User: Here is the target, odorant-binding protein 44 from Bradysia: MKNYISLILMFVLVANGDQEKWSVRTTRDGLYSYNNCVNKLNIPADDVLKIEKISDPLNRQILECVYNDLGFYTEGIGFRVDRIVQQFGGGPVMENVVTMCIPIGSSDPVADQIIVVEECFRMEKVGGYQE

And here is the starting design, a 65-residue minibinder: MNYDEFLKKNPKAQKLIKKIYEKADEEFAINFEAMLLFLGQFYGWFSNDEEIEEFFEEELEKAEQ

Backbone model:
């Protein structure tokens, strides 16, 4: 009796994890996510055009929203390293680079952590950042 | 975001922005340019210029209903 209940709970937890469907994001997904985020945050396009640095407070706010919306960051879990690795083509080299860039255990605001991640991806020339 | 640096390195984006301001009203063009500015940060994540242009044409058609 006790073992059946424990097995059922484990199966439900695994099934719920697998039911969180995610797939590699397209360019169109990125464009839609931007639109959703600026609309939700009530950010006028004129203000976006005034952004000068990736670290500007407004830009950080949009980036955090987009990371959540595209599924690269999930509240309660953190950065979805497996998804980010898959987005950049997968493989052990990419897994190592992405894991190195993610600030595991940081107590900084998520938006600030995302800036660190983005700057690291640029330095490591991840994906399309390669010339 | 360094929008000017993105544009200097991306002649297709420059051409698209010119096309946007030529074909669309100012409000639409400003919104789409802001979108392109933001997407430039994700250049390493997304680099499909054809999808971007297709999206522009679709959104312009919706706006012109």
């Amino acid at each position: 009796m006790k073992n059946y209940i424990s097995l059922i709970l484990m199966f439900v937890l695994v099934a719920n994890g697998d039911q969180e469907k995610w797939s590699v994001r397209t360019t169109r997904d990125g464009l839609y996510s931007y639109n959703n985020c600026v609309n939700k945050l009530n950010i006028p396009a004129d203000d976006v055009l005034k952004i000068e640095k990736i670290s500007d407070p407004l830009n950080r706010q949009i980036l955090e929203c987009v990371y959540n919306d595209l599924g690269f960051y999930t509240e309660g879990i953190g950065f979805r390293v497996d998804r980010i690795v898959q987005q950049f083509g997968g493989g052990p080299v990419m897994e190592n680079v992405v894991t190195m860039c993610i600030p595991i255990g940081s107590s900084d605001p998520v938006a600030d952590q995302i800036i660190v991640v983005e700057e690291c991806f640029r330095m490591e020339k991840v994906g399309g950042y390669q010339e | 975001m360094n929008y000017d640096e993105f544009l200097k390195k991306n002649p297709k984006a420059q051409k698209l922005i010119k096309k946007i301001y030529e074909k669309a009203d100012e409000e639409f063009a400003i919104n789409f340019e802001a979108m392109l500015l933001f997407l430039g940060q994700f250049y390493g994540w997304f680099s499909n210029d054809e999808e971007i242009e297709e999206f522009f044409e679709e959104e312009l058609e919706k706006a012109e209903q």

Where do they meet?

Model: The binder's third and fourth helices lie against a largely helical site that includes target Leu31, Tyr34, Leu49 and Phe88, bordered by loops. Every structure and binding outcome here is computed, with nothing measured.

User: Taking the starting design as the template, true or false: Q41D would favor binding.

Model: False; it is predicted to disfavor binding. Gln41, in binder helix 3, hydrogen-bonds to target Asn59 and makes backbone hydrogen bonds with Arg122 and Tyr129. Aspartate keeps only the Tyr129 bond, perhaps because it is shorter.

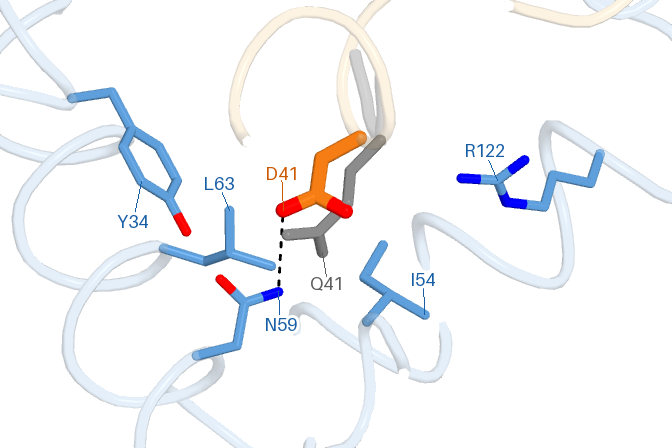
Q41D near target Asn59 and Arg122, with the old side chain gray, the new one orange and target residues blue. Dashes in these pictures mark polar contacts in a single prediction; a bond that most other predictions lack is treated as absent in the text.

User: Does the F42N variant bind less or more avidly than the template?

Model: More avidly, by prediction, and it becomes the template. Phe42 in helix 3 rests against target Leu63, Val66 and Tyr67, whereas asparagine only grazes the surface. Losing hydrophobic packing usually costs something, so the contacts don't explain this gain.

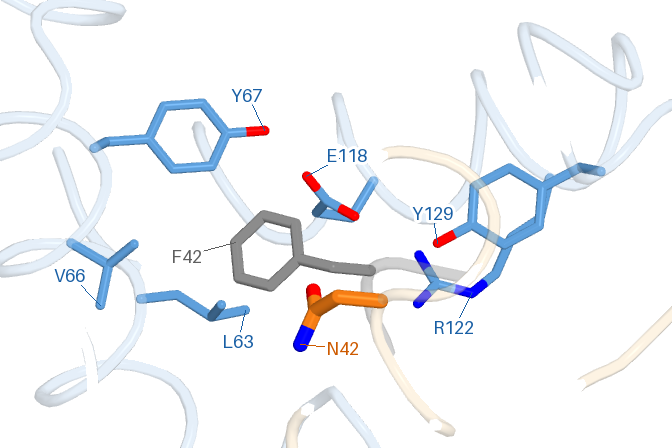
F42N with target Leu63, Val66 and Tyr67.

User: Does binding get worse or better with G44L?

Model: Worse, the model suggests. Gly44 in helix 3 shares a backbone hydrogen bond with target Gly128. Leucine finds no lasting contact and the binder shifts, so it may suit this loop poorly.

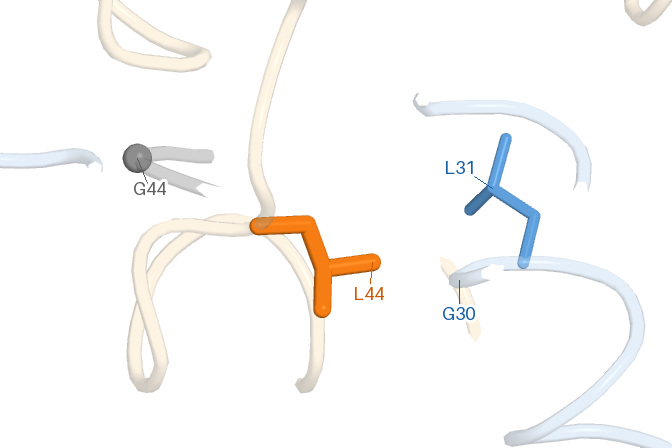
G44L near target Gly30 and Leu31, with the old binder laid onto the new pose.

User: Is M1G a stronger binder than the template, or a weaker one?

Model: A stronger one in the prediction, so it carries forward. At the binder's N-terminus, glycine keeps the backbone hydrogen bond to target Glu131 and drops methionine's packing there. The contacts show no clear reason for the improvement.

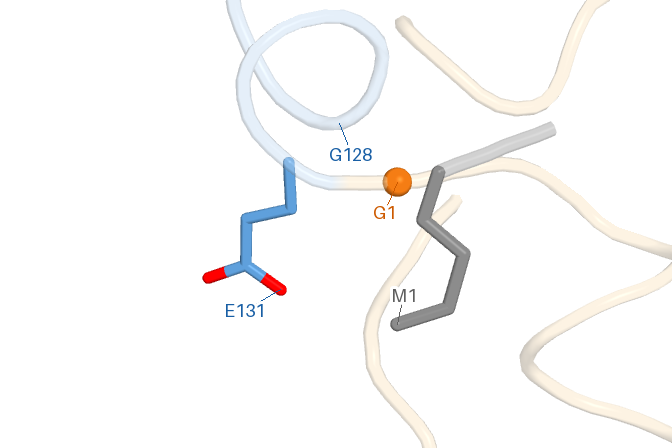
M1G with target Gly128 and Glu131.

User: Does the E50K variant hold on more tightly?

Model: Seemingly not; its predicted grip loosens. Neither side chain at this helix 4 position keeps contact with the target. Binder Gln41 loses its bond to target Tyr129, so the charge reversal may act indirectly.

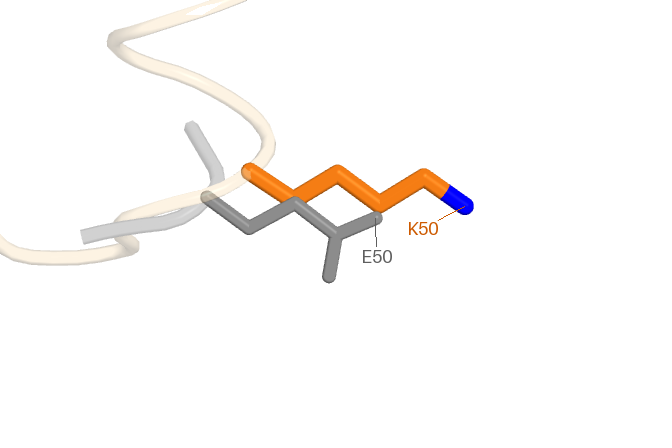
E50K, with no target residue close enough to draw.

User: True or false: A34M+L37K+G44Q would favor binding.

Model: True, as modelled, and all three helix 3 substitutions join the template. Met34 keeps alanine's contacts with target Ala45, Val48 and Leu49 and also reaches Val38. Where leucine only packed, Lys37 also hydrogen-bonds to the backbone of target Leu49 and Ile51. Gln44 trades glycine's backbone bond for packing against target Gly127 and Tyr129. No one substitution can claim the credit.

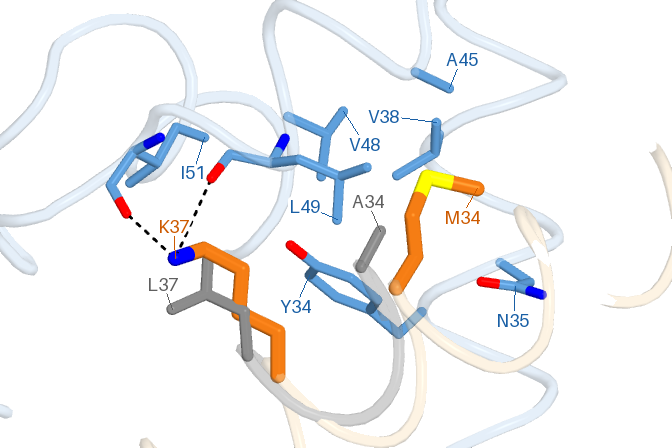
A34M and L37K with target Val38, Ala45, Val48, Leu49 and Ile51.

User: Does E51D bind less or more avidly?

Model: Less avidly, according to the prediction. In helix 4, aspartate preserves glutamate's hydrogen bonds to target Thr27 and adds a salt bridge with Arg28. The local contacts don't explain the decline, though the binder's N-terminus loses its bonds to target Gly128 and Glu131.

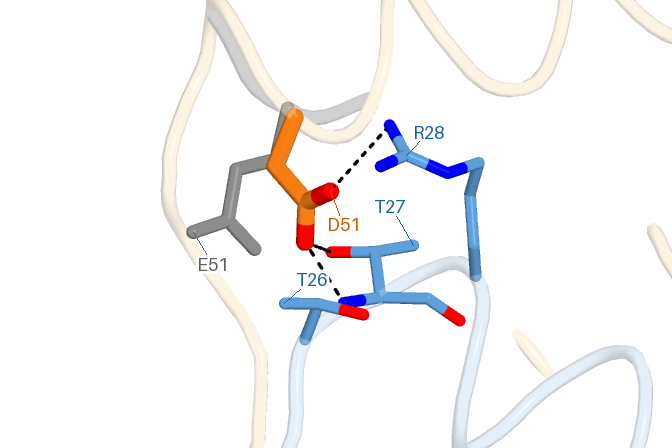
E51D with target Thr26, Thr27 and Arg28.

User: Does F38W make binding worse or better?

Model: Much worse, in the model. Phe38 in helix 3 lies against target Leu31 and Tyr34. Tryptophan keeps both and adds Gly30, but its bulk may unsettle the neighbors: binder Met34 loses target Leu49, and binder Met35 loses target Tyr32.

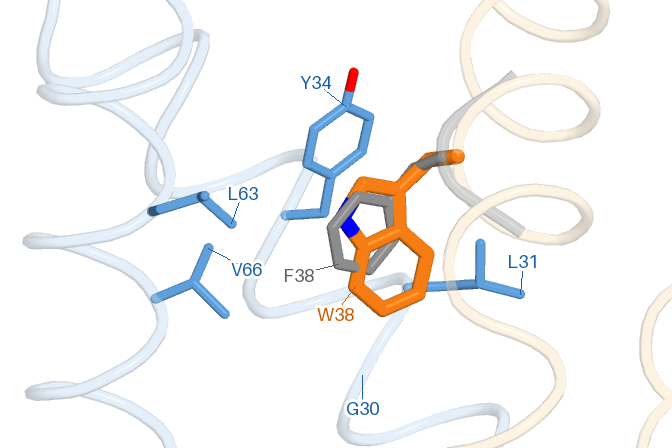
F38W with target Gly30, Leu31 and Tyr34.

User: Which describes E33D+L39F+K62Y, a stronger binder or a weaker one?

Model: A weaker one, by prediction. In helix 3, Asp33 still touches target Leu49, and Phe39 adds target Thr27 to leucine's Leu31 contact. In helix 4, Tyr62 forfeits lysine's hydrogen bond to target Tyr32. That loss may matter, but the effects can't be separated.

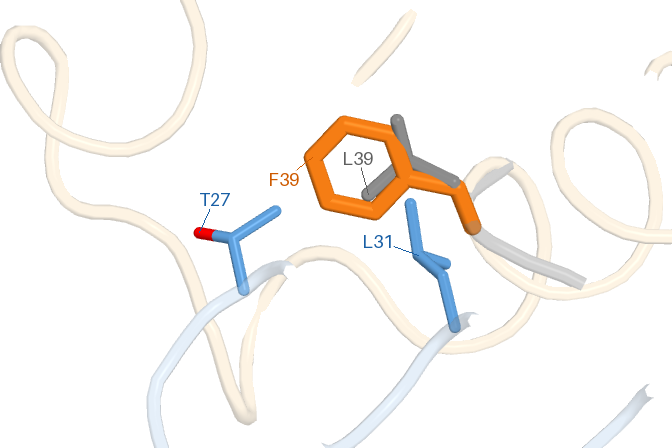
L39F with target Thr27 and Leu31.

User: Does E33Q+Q44K+E58R hold the target more tightly?

Model: Apparently not; the modelled hold slackens. Gln33 keeps target Leu49, while Lys44 gains packing and a salt bridge with target Glu118. However, Arg58 in helix 4 replaces a salt bridge to target Arg28 with a like charge. Repulsion is a plausible cause, though it isn't isolated.

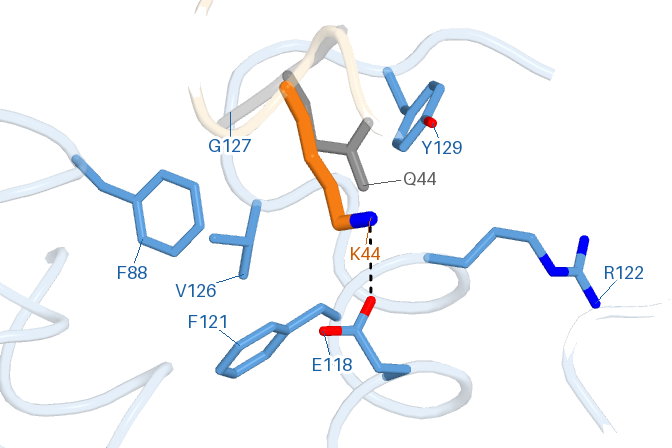
Q44K with target Phe88, Glu118, Phe121 and Tyr129.

User: True or false: W45L would favor binding.

Model: False; predicted binding falls sharply. Trp45 in helix 3 nestles among target Tyr67, Phe72, Ile84, Gln87, Phe88 and Phe121 and hydrogen-bonds to Glu118. Leucine keeps only Gln87 and Phe88, probably leaving this aromatic pocket underfilled.

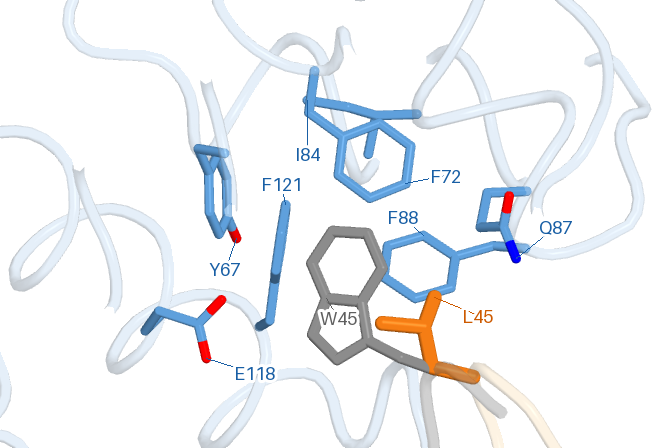
W45L with target Tyr67, Phe72, Phe88 and Glu118.

User: Is M35L a less or more avid binder?

Model: Less avid, as computed. Met35 in helix 3 spans target Leu31, Tyr32 and Asn35. Leucine loses Tyr32, suggesting that a branched side chain lacks methionine's flexible reach.

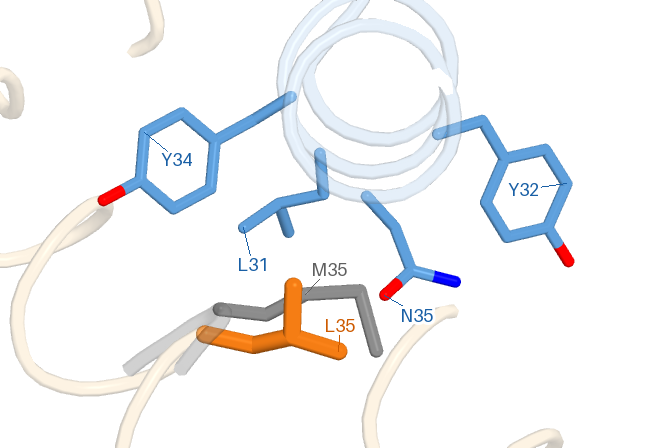
M35L with target Leu31, Tyr32 and Asn35.

User: Is binding worse or better with M35I+L39M+E58Q?

Model: Far worse, the prediction says. Ile35 retains only target Leu31, which Met39 also touches, as leucine did. Gln58 reduces the salt bridge with target Arg28 to a hydrogen bond. Lost packing and lost charge pairing could both contribute.

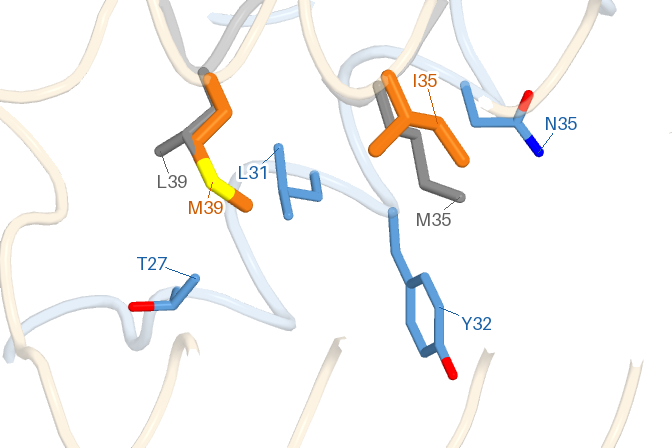
M35I and L39M with target Leu31, Tyr32 and Asn35.

User: Is M35L+F38Y+N42L stronger or weaker than the template?

Model: Weaker, as modelled. Leu35 now only brushes target Leu31. Tyr38 leaves Leu31 and hydrogen-bonds to target Asn35, while Leu42 settles against target Gly30, Leu31 and Tyr34. M35L is unfavorable alone, so the other two can't be judged from this.

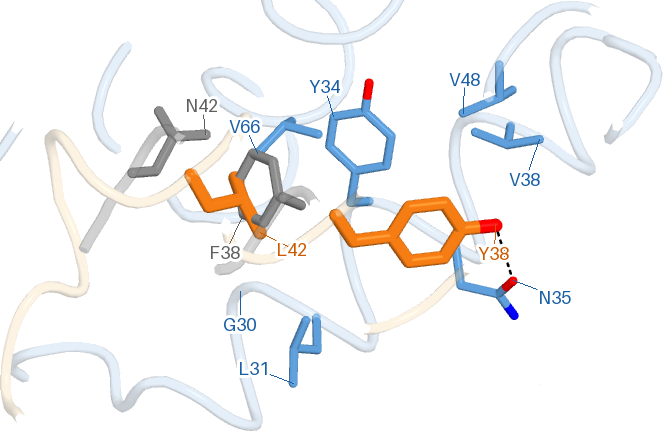
F38Y and N42L with target Leu31, Tyr34 and Asn35.

User: Does G1H+M34K+I52T grip more tightly?

Model: Seemingly not; its computed grip is far looser. His1 loses glycine's backbone bond, which in this template goes to target Gly128. Lys34 gives up target Val38 and Ala45, and Thr52 in helix 4 swaps packing on target Thr27 for a hydrogen bond. A charge in the nonpolar patch may hurt, but any of the three could contribute.

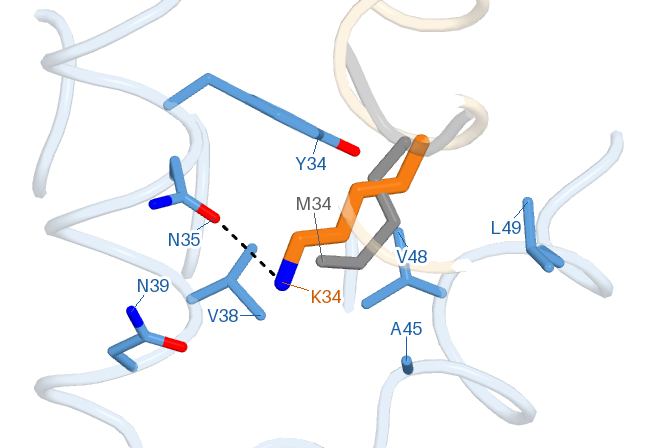
M34K with target Val38, Ala45, Val48 and Leu49.

User: True or false: F46Q would favor binding.

Model: False; it is expected to disfavor binding strongly. Phe46, in the loop after helix 3, covers target Thr27 and Gly30. Glutamine still touches and hydrogen-bonds to Thr27 but loses Gly30. A flat ring probably fits better over the surface glycine leaves open.

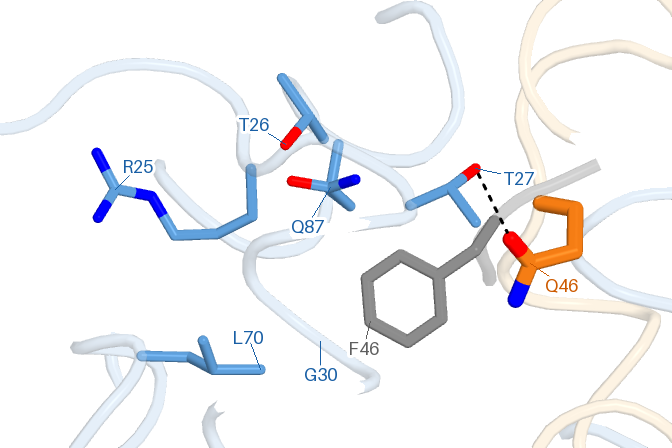
F46Q with target Thr27 and Gly30.

User: Does W45I bind less or more avidly?

Model: Much less avidly, by prediction. Isoleucine keeps more pocket contacts than leucine does, yet still loses target Phe121 and the hydrogen bond to Glu118. Both results suggest the pocket needs tryptophan's broad ring and its NH donor.

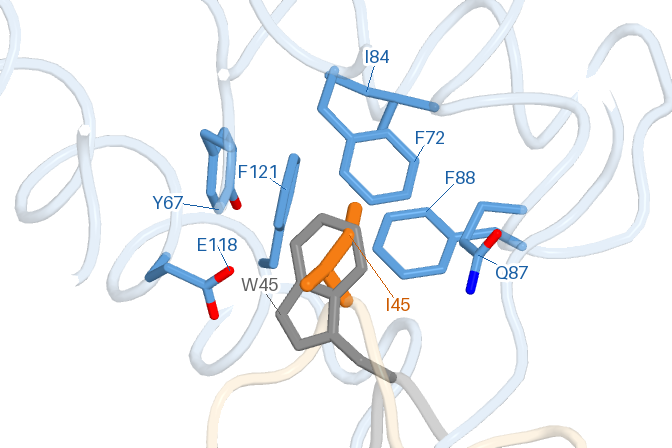
W45I with target Phe72, Phe88, Glu118 and Phe121.

User: Which design is best overall?

Model: The one carrying M1G+A34M+L37K+F42N+G44Q, predicted to bind far better than the start, with a confidently modelled interface: GNYDEFLKKNPKAQKLIKKIYEKADEEFAINFEMMLKFLGQNYQWFSNDEEIEEFFEEELEKAEQ

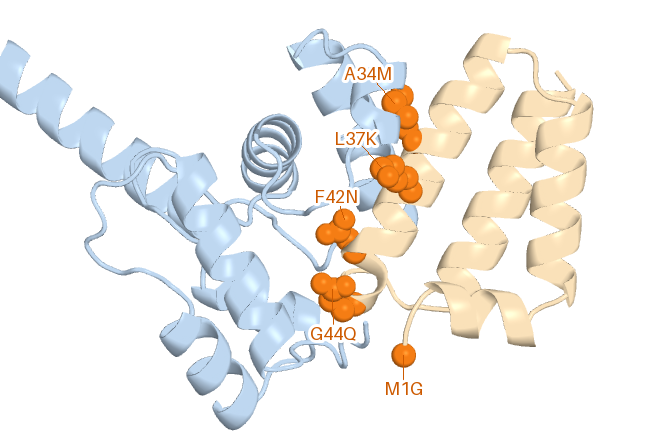
The final complex, with the target pale blue, the binder pale orange and side chains that differ from the start as orange spheres.

User: What does this target want from a binder?

Model: The predictions favor three aromatic anchors on the binder: Trp45 in the pocket by target Phe88 and Glu118, Phe38 against target Leu31 and Tyr34, and Phe46 over target Gly30. Around them, they favor flexible Met35 reaching target Tyr32, Gln41 and Glu51 over the shorter aspartate, glutamate over lysine at 50, and glycine at 1 and asparagine at 42 over the bulkier originals.

Binder Met34, Lys37 and Gln44 are favored as a set. Binder Glu58 facing target Arg28 also looks worth keeping, though it only changes alongside other substitutions.

The predictions argue against shrinking Trp45, enlarging Phe38, making Phe46 polar or putting a branched side chain at 35, and more tentatively against positive charge at 34 or 58. An added contact or salt bridge does not by itself mean better predicted binding.